Mutating a nanobody against an Actinomycetospora protein

The surface covered by this binder was a largely helical patch, bordered by a strand and by loops that included the proline-rich end of the chain. It belonged to a nuclear transport factor 2 family protein from Actinomycetospora, and the sequence used may represent one domain of that protein.

Target sequence: MSTTVTEHPNVTALLEAFAALGEGDVGPSEALMTEDFVVVNHDNGAGDRHLVEGRDAFLGFLAGWAEFFEGTWAQRPLGIFGDDDHLVMLVHETGRRGDAVFDNRAVYVIEVRDGRWIRMDTYDRDREANAAFWDQVGVSGPPR

The binder was a nanobody (VHH) of 112 residues, with three variable loops, CDR1 to CDR3, carried on a framework.

Starting design: EVQLVESGGGLVQAGGSLRLSCVASGIIDDTKVLAWYRQPPGNERDWVATIYGTHAYYADSVKGRFTVSRDNAKNTLYLQMNSLEPEDTATYYCWDFRDQIWGQGTLVTVSS

In silico complex, binder last:
């Protein structure tokens, strides 16, 4: 059975940006973010909320994250939905540091204005596994 | 164990300059991602700048006034702060992304 779905332009842009990011090219993502783009990681069970203010701050964070996982960080979109104002992405996130394996599923909610990303809220599903990973690598977890 | 030690803070008049240093006990090279954060009195810690390879990223509030750099031979990260304003008053911390550690901080006070 053939299913034809007209993808919203914002969904297409996110798919292309994420594919480029997976190849180490931040350009498409950078072009979509507003300069004052905000990222909030919500940690409702294991810690405080984590806030990154600004596109450049987030780009620096991504570089640090890639270094922390020694080049093994990977994200696999499981589903993307959206319209003019919002994008929602289900994602499987993996990475290795030494013998420790990070394996998490998350939901990203992106607020969009005129085709540009102004805010992203992330919600981790596998909080206990995440805490165990951080304990295994011997650090307190990400800053904030 | 890896340690980071900040220094160079102090009292400076508005419009003045300071250079902060962060000495690492471990190796700093072009592959490390290092950052400066600051915590104004009574407030949360804010990102200031990040350096990775030849790339440097800055918070909007400091862009054009602050420059992050590193000296790999000395295992030292620097923050050159020019045109300081009273709102730059804070304890400044360096952060090592790979090792997930903070330094102990150095206080910068900018007087009007």
């Amino acid at each position: 059975m053939s299913t034809t779905v007209t993808e919203h332009p914002n969904v297409t842009a996110l798919l292309e940006a994420f594919a480029a990011l997976g190849e180490g090219d931040v350009g498409p993502s950078e072009a979509l973010m507003t300069e004052d783009f905000v990222v909030v990681n919500h940690d409702n069970g294991a810690g405080d909320r984590h806030l990154v203010e600004g596109r450049d701050a987030f780009l620096g964070f991504l570089a640090g994250w890639a270094e922390f996982f020694e080049g093994t960080w990977a994200q696999r979109p499981l589903g993307i939905f959206g319209d003019d104002d919002h994008l929602v992405m289900l994602v499987h996130e993996t990475g290795r540091r030494g013998d420790a394996v990070f394996d998490n599923r998350a939901v990203y909610v992106i607020e969009v204005r005129d085709g540009r990303w102004i805010r992203m809220d992330t919600y981790d599903r596998d909080r206990e596994a995440n805490a165990a990973f951080w304990d295994q690598v011997g650090v307190s977890g990400p800053p904030r | 164990e890896v340690q980071l030690v900040e220094s160079g803070g102090g009292l400076v008049q508005a419009g003045g300059s300071l250079r902060l240093s962060c000495v690492a006990s471990g190796i700093i090279d072009d592959t490390k991602v290092l950052a400066w954060y600051r915590q104004p009195p009574g407030n949360e810690r804010d990102w200031v700048a990040t350096i990775y390879g030849t790339h440097a990223y800055y918070a909007d509030s400091v862009k054009g006034r602050f420059t992050v750099s590193r000296d790999n031979a000395k295992n030292t990260l620097y923050l050159q702060m020019n045109s300081l304003e009273p709102e730059d008053t804070a304890t400044y911390y360096c952060w090592d992304f790979r090792d997930q550690i903070w330094g102990q901080g150095t206080l910068v006070t900018v007087s009007s």

Residues are numbered sequentially along each chain, not by an antibody convention. Nothing was measured at the bench: the structures were predicted, and each effect was judged by how the model scored the interface. In each round, a script mutated the working design, meaning the best one so far, and the variant was compared with it.

1. R98Q changed a CDR3 arginine that packed against target E67 and E70, formed a salt bridge with E70 and made a backbone hydrogen bond to target R97, despite their like charges. The variant ranked lower and was dropped. The model could not place it on the target with confidence, so its contacts were unknown. Glutamine is shorter and neutral, and probably suited the two glutamates less well.

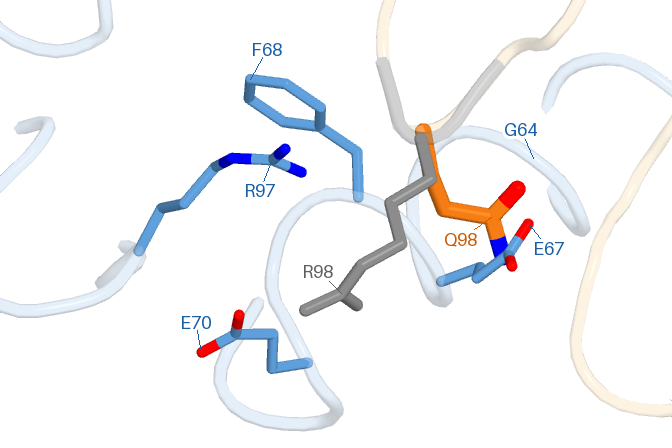
R98Q in superimposed designs near target E67, E70 and R97, with the old side chain gray, the new one orange and target residues blue. The close-ups each come from a single predicted structure, whose polar contacts are dashed; the text follows the consensus of the predictions, so the two can differ.

2. In CDR2, Y58N replaced a tyrosine that only grazed target D56. Computed binding was essentially unchanged, and the working design kept its tyrosine. Asparagine grazed D56 too, suggesting that the aromatic ring contributed little here.

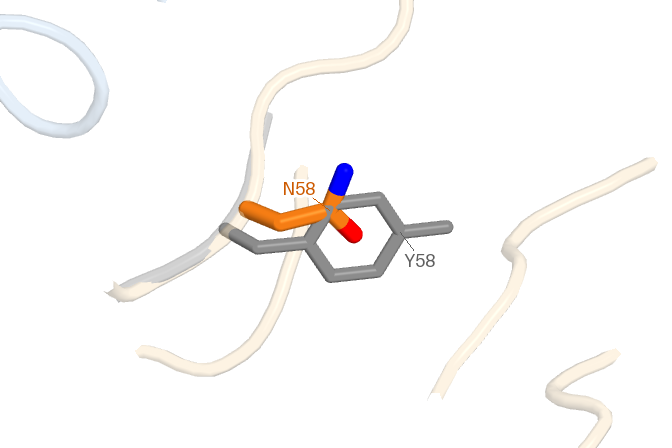
The binder's Y58N site, with no target residue near enough to be drawn.

3. R98N put asparagine in place of the arginine that lay against target E67 and E70 and bonded to target R97. Predicted affinity was lower, so the arginine stayed. Again no reliable pose emerged. Both neutral amides had now fallen short, which suggested that this position needed arginine's reach, its charge or both.

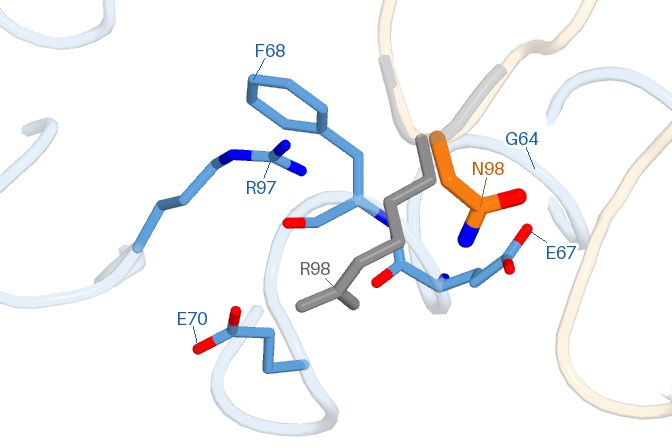
R98N in superimposed designs, beside target G64, E67, F68, E70 and R97.

4. V33L lengthened a CDR1 side chain that packed on target A63, G64 and E67, at a position whose contacts included a backbone hydrogen bond to E67. By the model, this variant was less likely to bind, and it was set aside. Its placement was uncertain, but crowding was a plausible cause. Alanine and glycine let a partner come very close to a helix, and leucine may have held the binder too far away.

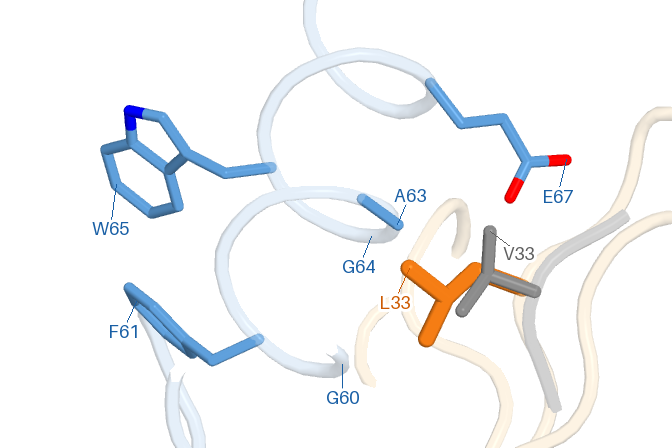
V33L in superimposed designs, with target residues including A63, G64 and E67.

5. The CDR3 mutation D99P replaced an aspartate that formed a salt bridge with target R97. Computed binding went down, and the working design was unchanged. The variant had no dependable pose. Besides removing the charge, proline restricts the backbone and lacks an amide hydrogen, so it may have distorted the loop that presented binder R98 and Q100.

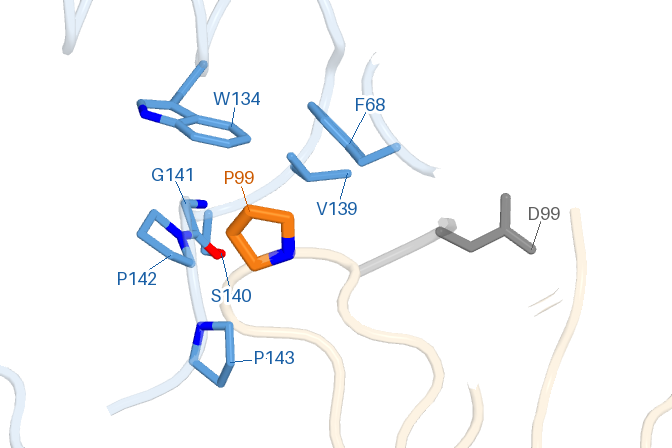
D99P in superimposed designs, near target F68, W134 and V139 to P143.

6. D99R reversed the charge of the same aspartate, the salt-bridge partner of target R97. The variant was superior by the score and became the working design. The arginine only brushed R97, but contacts shifted elsewhere. Binder Y37 gained a hydrogen bond to the backbone of target P143, binder Y58 gained a backbone hydrogen bond to target D56, and binder F97 packed on target E67. Meanwhile, binder V33 lost its packing on target G64, and binder R98 lost its salt bridge with target E70. The original salt bridge at position 99 was evidently dispensable. A positive charge may have suited this acidic surface better, or the loop may have settled differently.

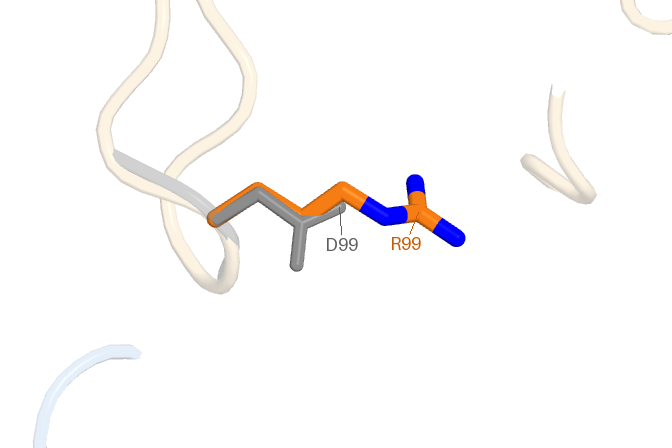
D99R in superimposed designs, with no target residue close enough to be shown.

7. K32G removed a CDR1 lysine side chain that made only marginal contact with target E67. This design ranked lower and was not kept. Glycine was just as marginal, and binder V33 regained its packing on target G64, so the contacts did not explain the drop. Losing a positive charge near E67, or loosening the loop, could have been responsible.

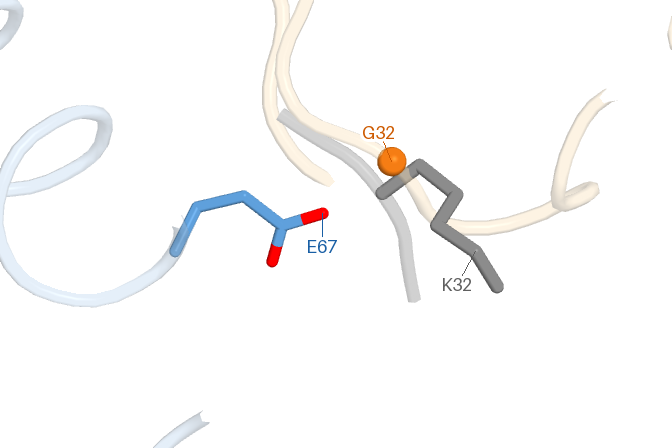
The binder's K32G site next to target E67.

8. Y57W enlarged a CDR2 aromatic residue that rested on target D56, L59 and G60. Predicted affinity fell, and tyrosine was retained. The model found no convincing arrangement for the complex. A flat ring can lie closely over a helix at a glycine, and the larger tryptophan perhaps could not fit in the same way.

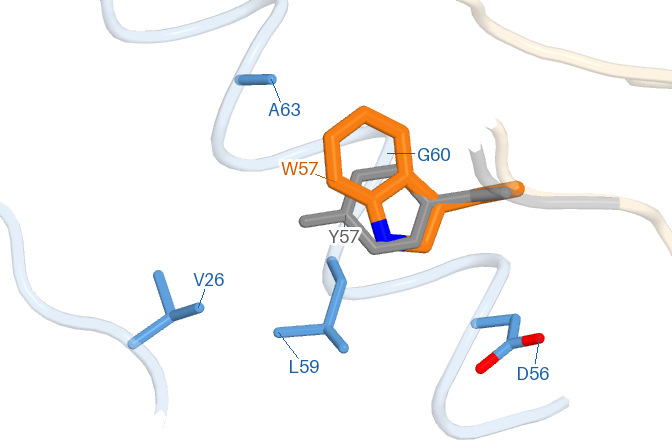
Y57W with target V26, D56, L59, G60 and A63.

9. With R99G, the recently introduced arginine, which hardly touched target R97, gave way to glycine. The result was inferior by the score, so R99 remained. Glycine had similarly faint contact with R97. Elsewhere, binder Y58 lost its backbone hydrogen bond to target D56, and binder F97 no longer packed on target E67 or P143. Position 99 therefore seemed to act indirectly, through charge or through the shape of CDR3.

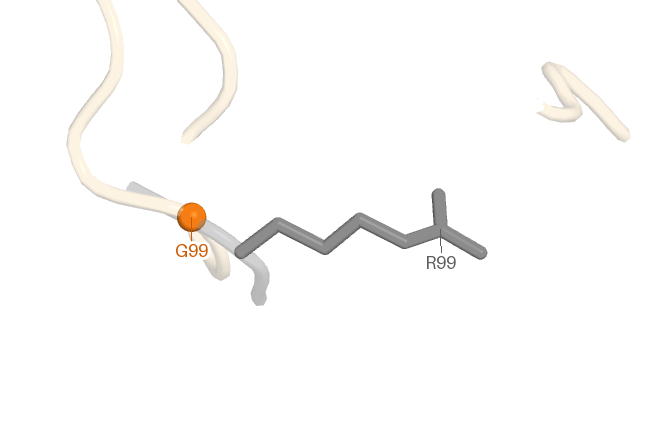
The binder's R99G site, with no target residue within drawing range.

10. T31A trimmed a CDR1 threonine that was barely in contact with target E67. Computed binding went up, and the mutation joined D99R in the working design. Alanine itself still only skimmed E67, but neighbouring binder K32 gained a backbone hydrogen bond to that glutamate. Removing a branched side chain may have let the loop's main chain take a better position.

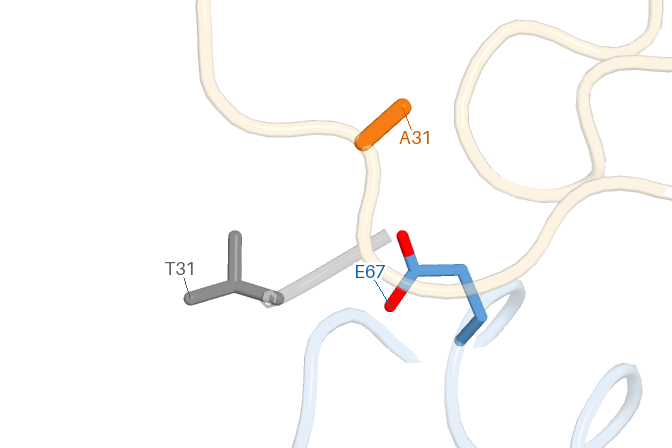
T31A in superimposed designs, alongside target E67.

11. K32H exchanged the lysine, now joined to target E67 by a backbone hydrogen bond, for histidine. The variant ranked far lower and was discarded. No trustworthy pose was available to show why. Histidine and glycine both lack lysine's long chain and dependable positive charge, so those features probably mattered beside the glutamate.

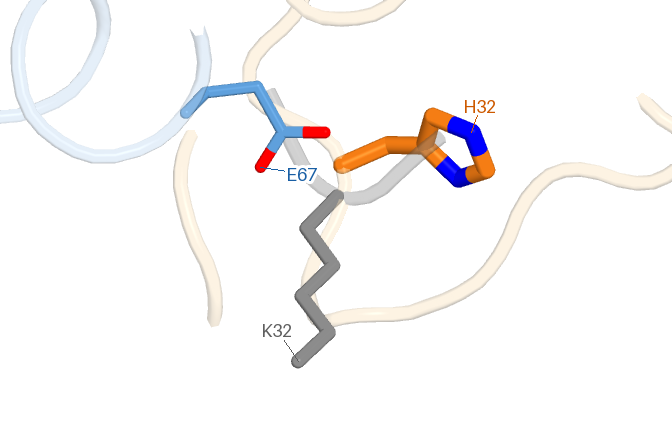
The binder's K32H site beside target E67.

12. Y57L put an aliphatic side chain in place of the tyrosine lying on target D56, L59 and G60. Predicted affinity was much lower, and the tyrosine stayed. Leucine still packed on D56 and L59 but no longer on G60. Target D56 also lost its backbone hydrogen bond with binder Y58 and its packing with binder K63, while binder R98 lost a hydrogen bond to the backbone of target E67. Taken with tryptophan, this suggested that a ring of tyrosine's size seated the binder against the helix.

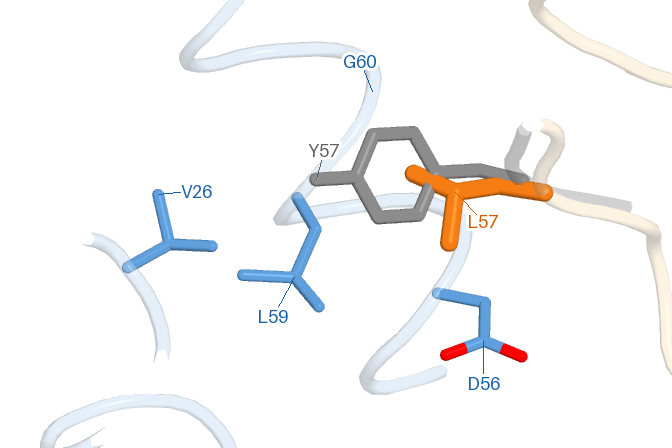
Y57L among target V26, D56, L59 and G60.

13. R99Y swapped the arginine at the fringe of target R97 for a large, neutral aromatic residue. The model rated binding as less likely, and the mutation was not carried forward. Tyrosine scarcely touched R97 either. Binder V33 regained packing on target G64, but binder K32 lost its backbone hydrogen bond to target E67. Bulk alone did not replace arginine, which was consistent with a role for its charge.

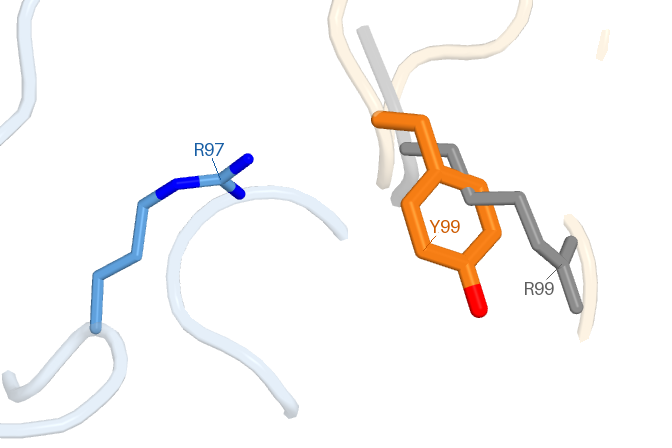
The binder's R99Y site with target R97.

14. V33A shortened the valine that packed on target A63 and E67 and made a backbone hydrogen bond to E67. This variant was far superior by the score and became the working design. Alanine kept both packing contacts, though not the hydrogen bond, and binder K32 now packed on target E67 as well. Binder R98 gave up its packing, salt bridge and hydrogen bond with E67, so the gain did not come from simply adding contacts. Since leucine had ranked below valine and alanine above it, the likeliest reading was that a small side chain let CDR1 fit the helix more comfortably.

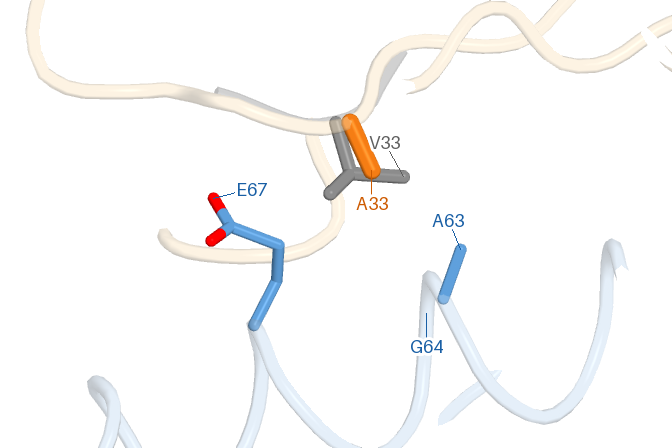
V33A against target A63, G64 and E67.

15. Q100E placed a negative charge on a CDR3 residue that packed on target F68, V139 and G141. Computed binding declined, so glutamine was kept. The glutamate still packed on F68 and V139, and it lost G141 while picking up target R97, without a salt bridge. The two side chains are nearly the same shape, so the likely cost was holding a charge against largely nonpolar neighbours.

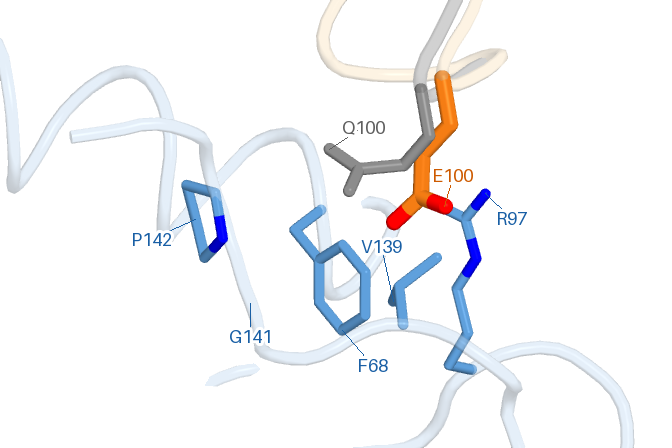
Q100E with target F68, R97, V139, G141 and P142.

16. Y52F removed the hydroxyl from a CDR2 tyrosine that packed on target A63. The two designs ranked about equally, and the working design stood. Phenylalanine made the same contact, suggesting that the ring did the work. Binder R98 recovered a salt bridge with target E67, with no evident benefit.

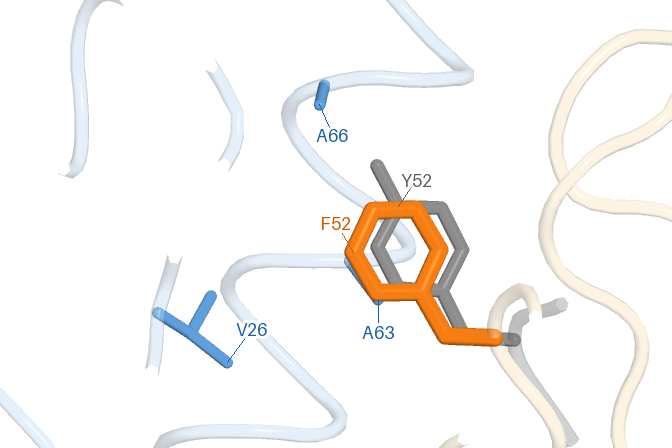
Y52F near target V26, A63 and A66.

17. H55R introduced arginine at a CDR2 position where histidine had no consistent contact with the target. Predicted affinity stayed about level, and the mutation was not adopted. The arginine packed on target V26 and formed a salt bridge with target E30. At the rim of an interface, such gains may be offset by competition from water and the cost of immobilising a flexible side chain.

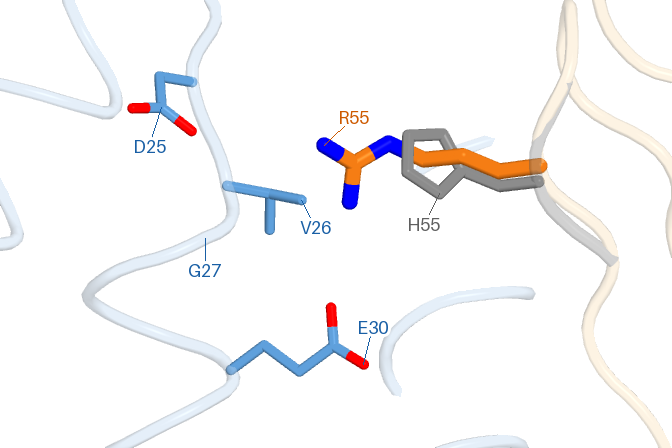
H55R beside target D25, V26, G27 and E30.

The best design overall came from round 14 and carried T31A, V33A and D99R. It ranked far above the starting design, and its interface was predicted with confidence.

Final design: EVQLVESGGGLVQAGGSLRLSCVASGIIDDAKALAWYRQPPGNERDWVATIYGTHAYYADSVKGRFTVSRDNAKNTLYLQMNSLEPEDTATYYCWDFRRQIWGQGTLVTVSS

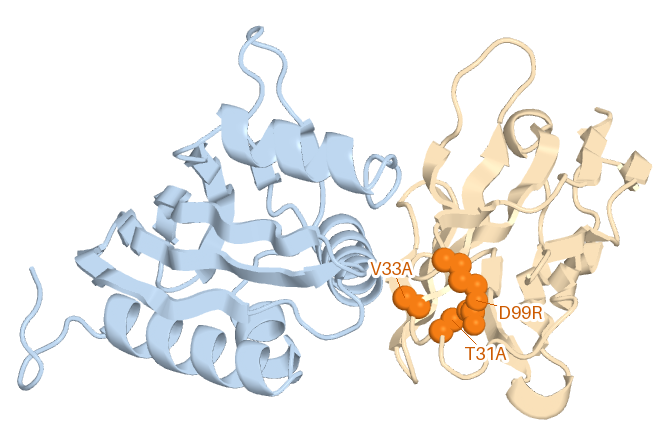
The whole final complex, with the target pale blue, the binder pale orange and the side chains that differ from the start shown as orange spheres.

The predictions favored a close fit along the target helix from D56 to F68. On the binder, that meant tyrosine at 57 over target L59 and G60, alanine at 33 against target A63 and E67, and alanine at 31, with lysine at 32 beside E67. Either aromatic ring served at 52. In CDR3, they favored arginine at 98 by target E70, arginine at 99 despite its scant contact, and neutral glutamine at 100 against target F68 and V139. Binder Y37, W95, F97 and W102 gathered on target P143, while binder W47 and K63 met target D56, although none of these was tested by mutation.

The changes to avoid, by the model, were extra bulk at binder position 33, leucine or tryptophan at 57, loss of the positive side chains at 32, 98 and 99, and a negative charge at 100. Added salt bridges did not by themselves raise predicted affinity, and the largest gain came from making one side chain smaller.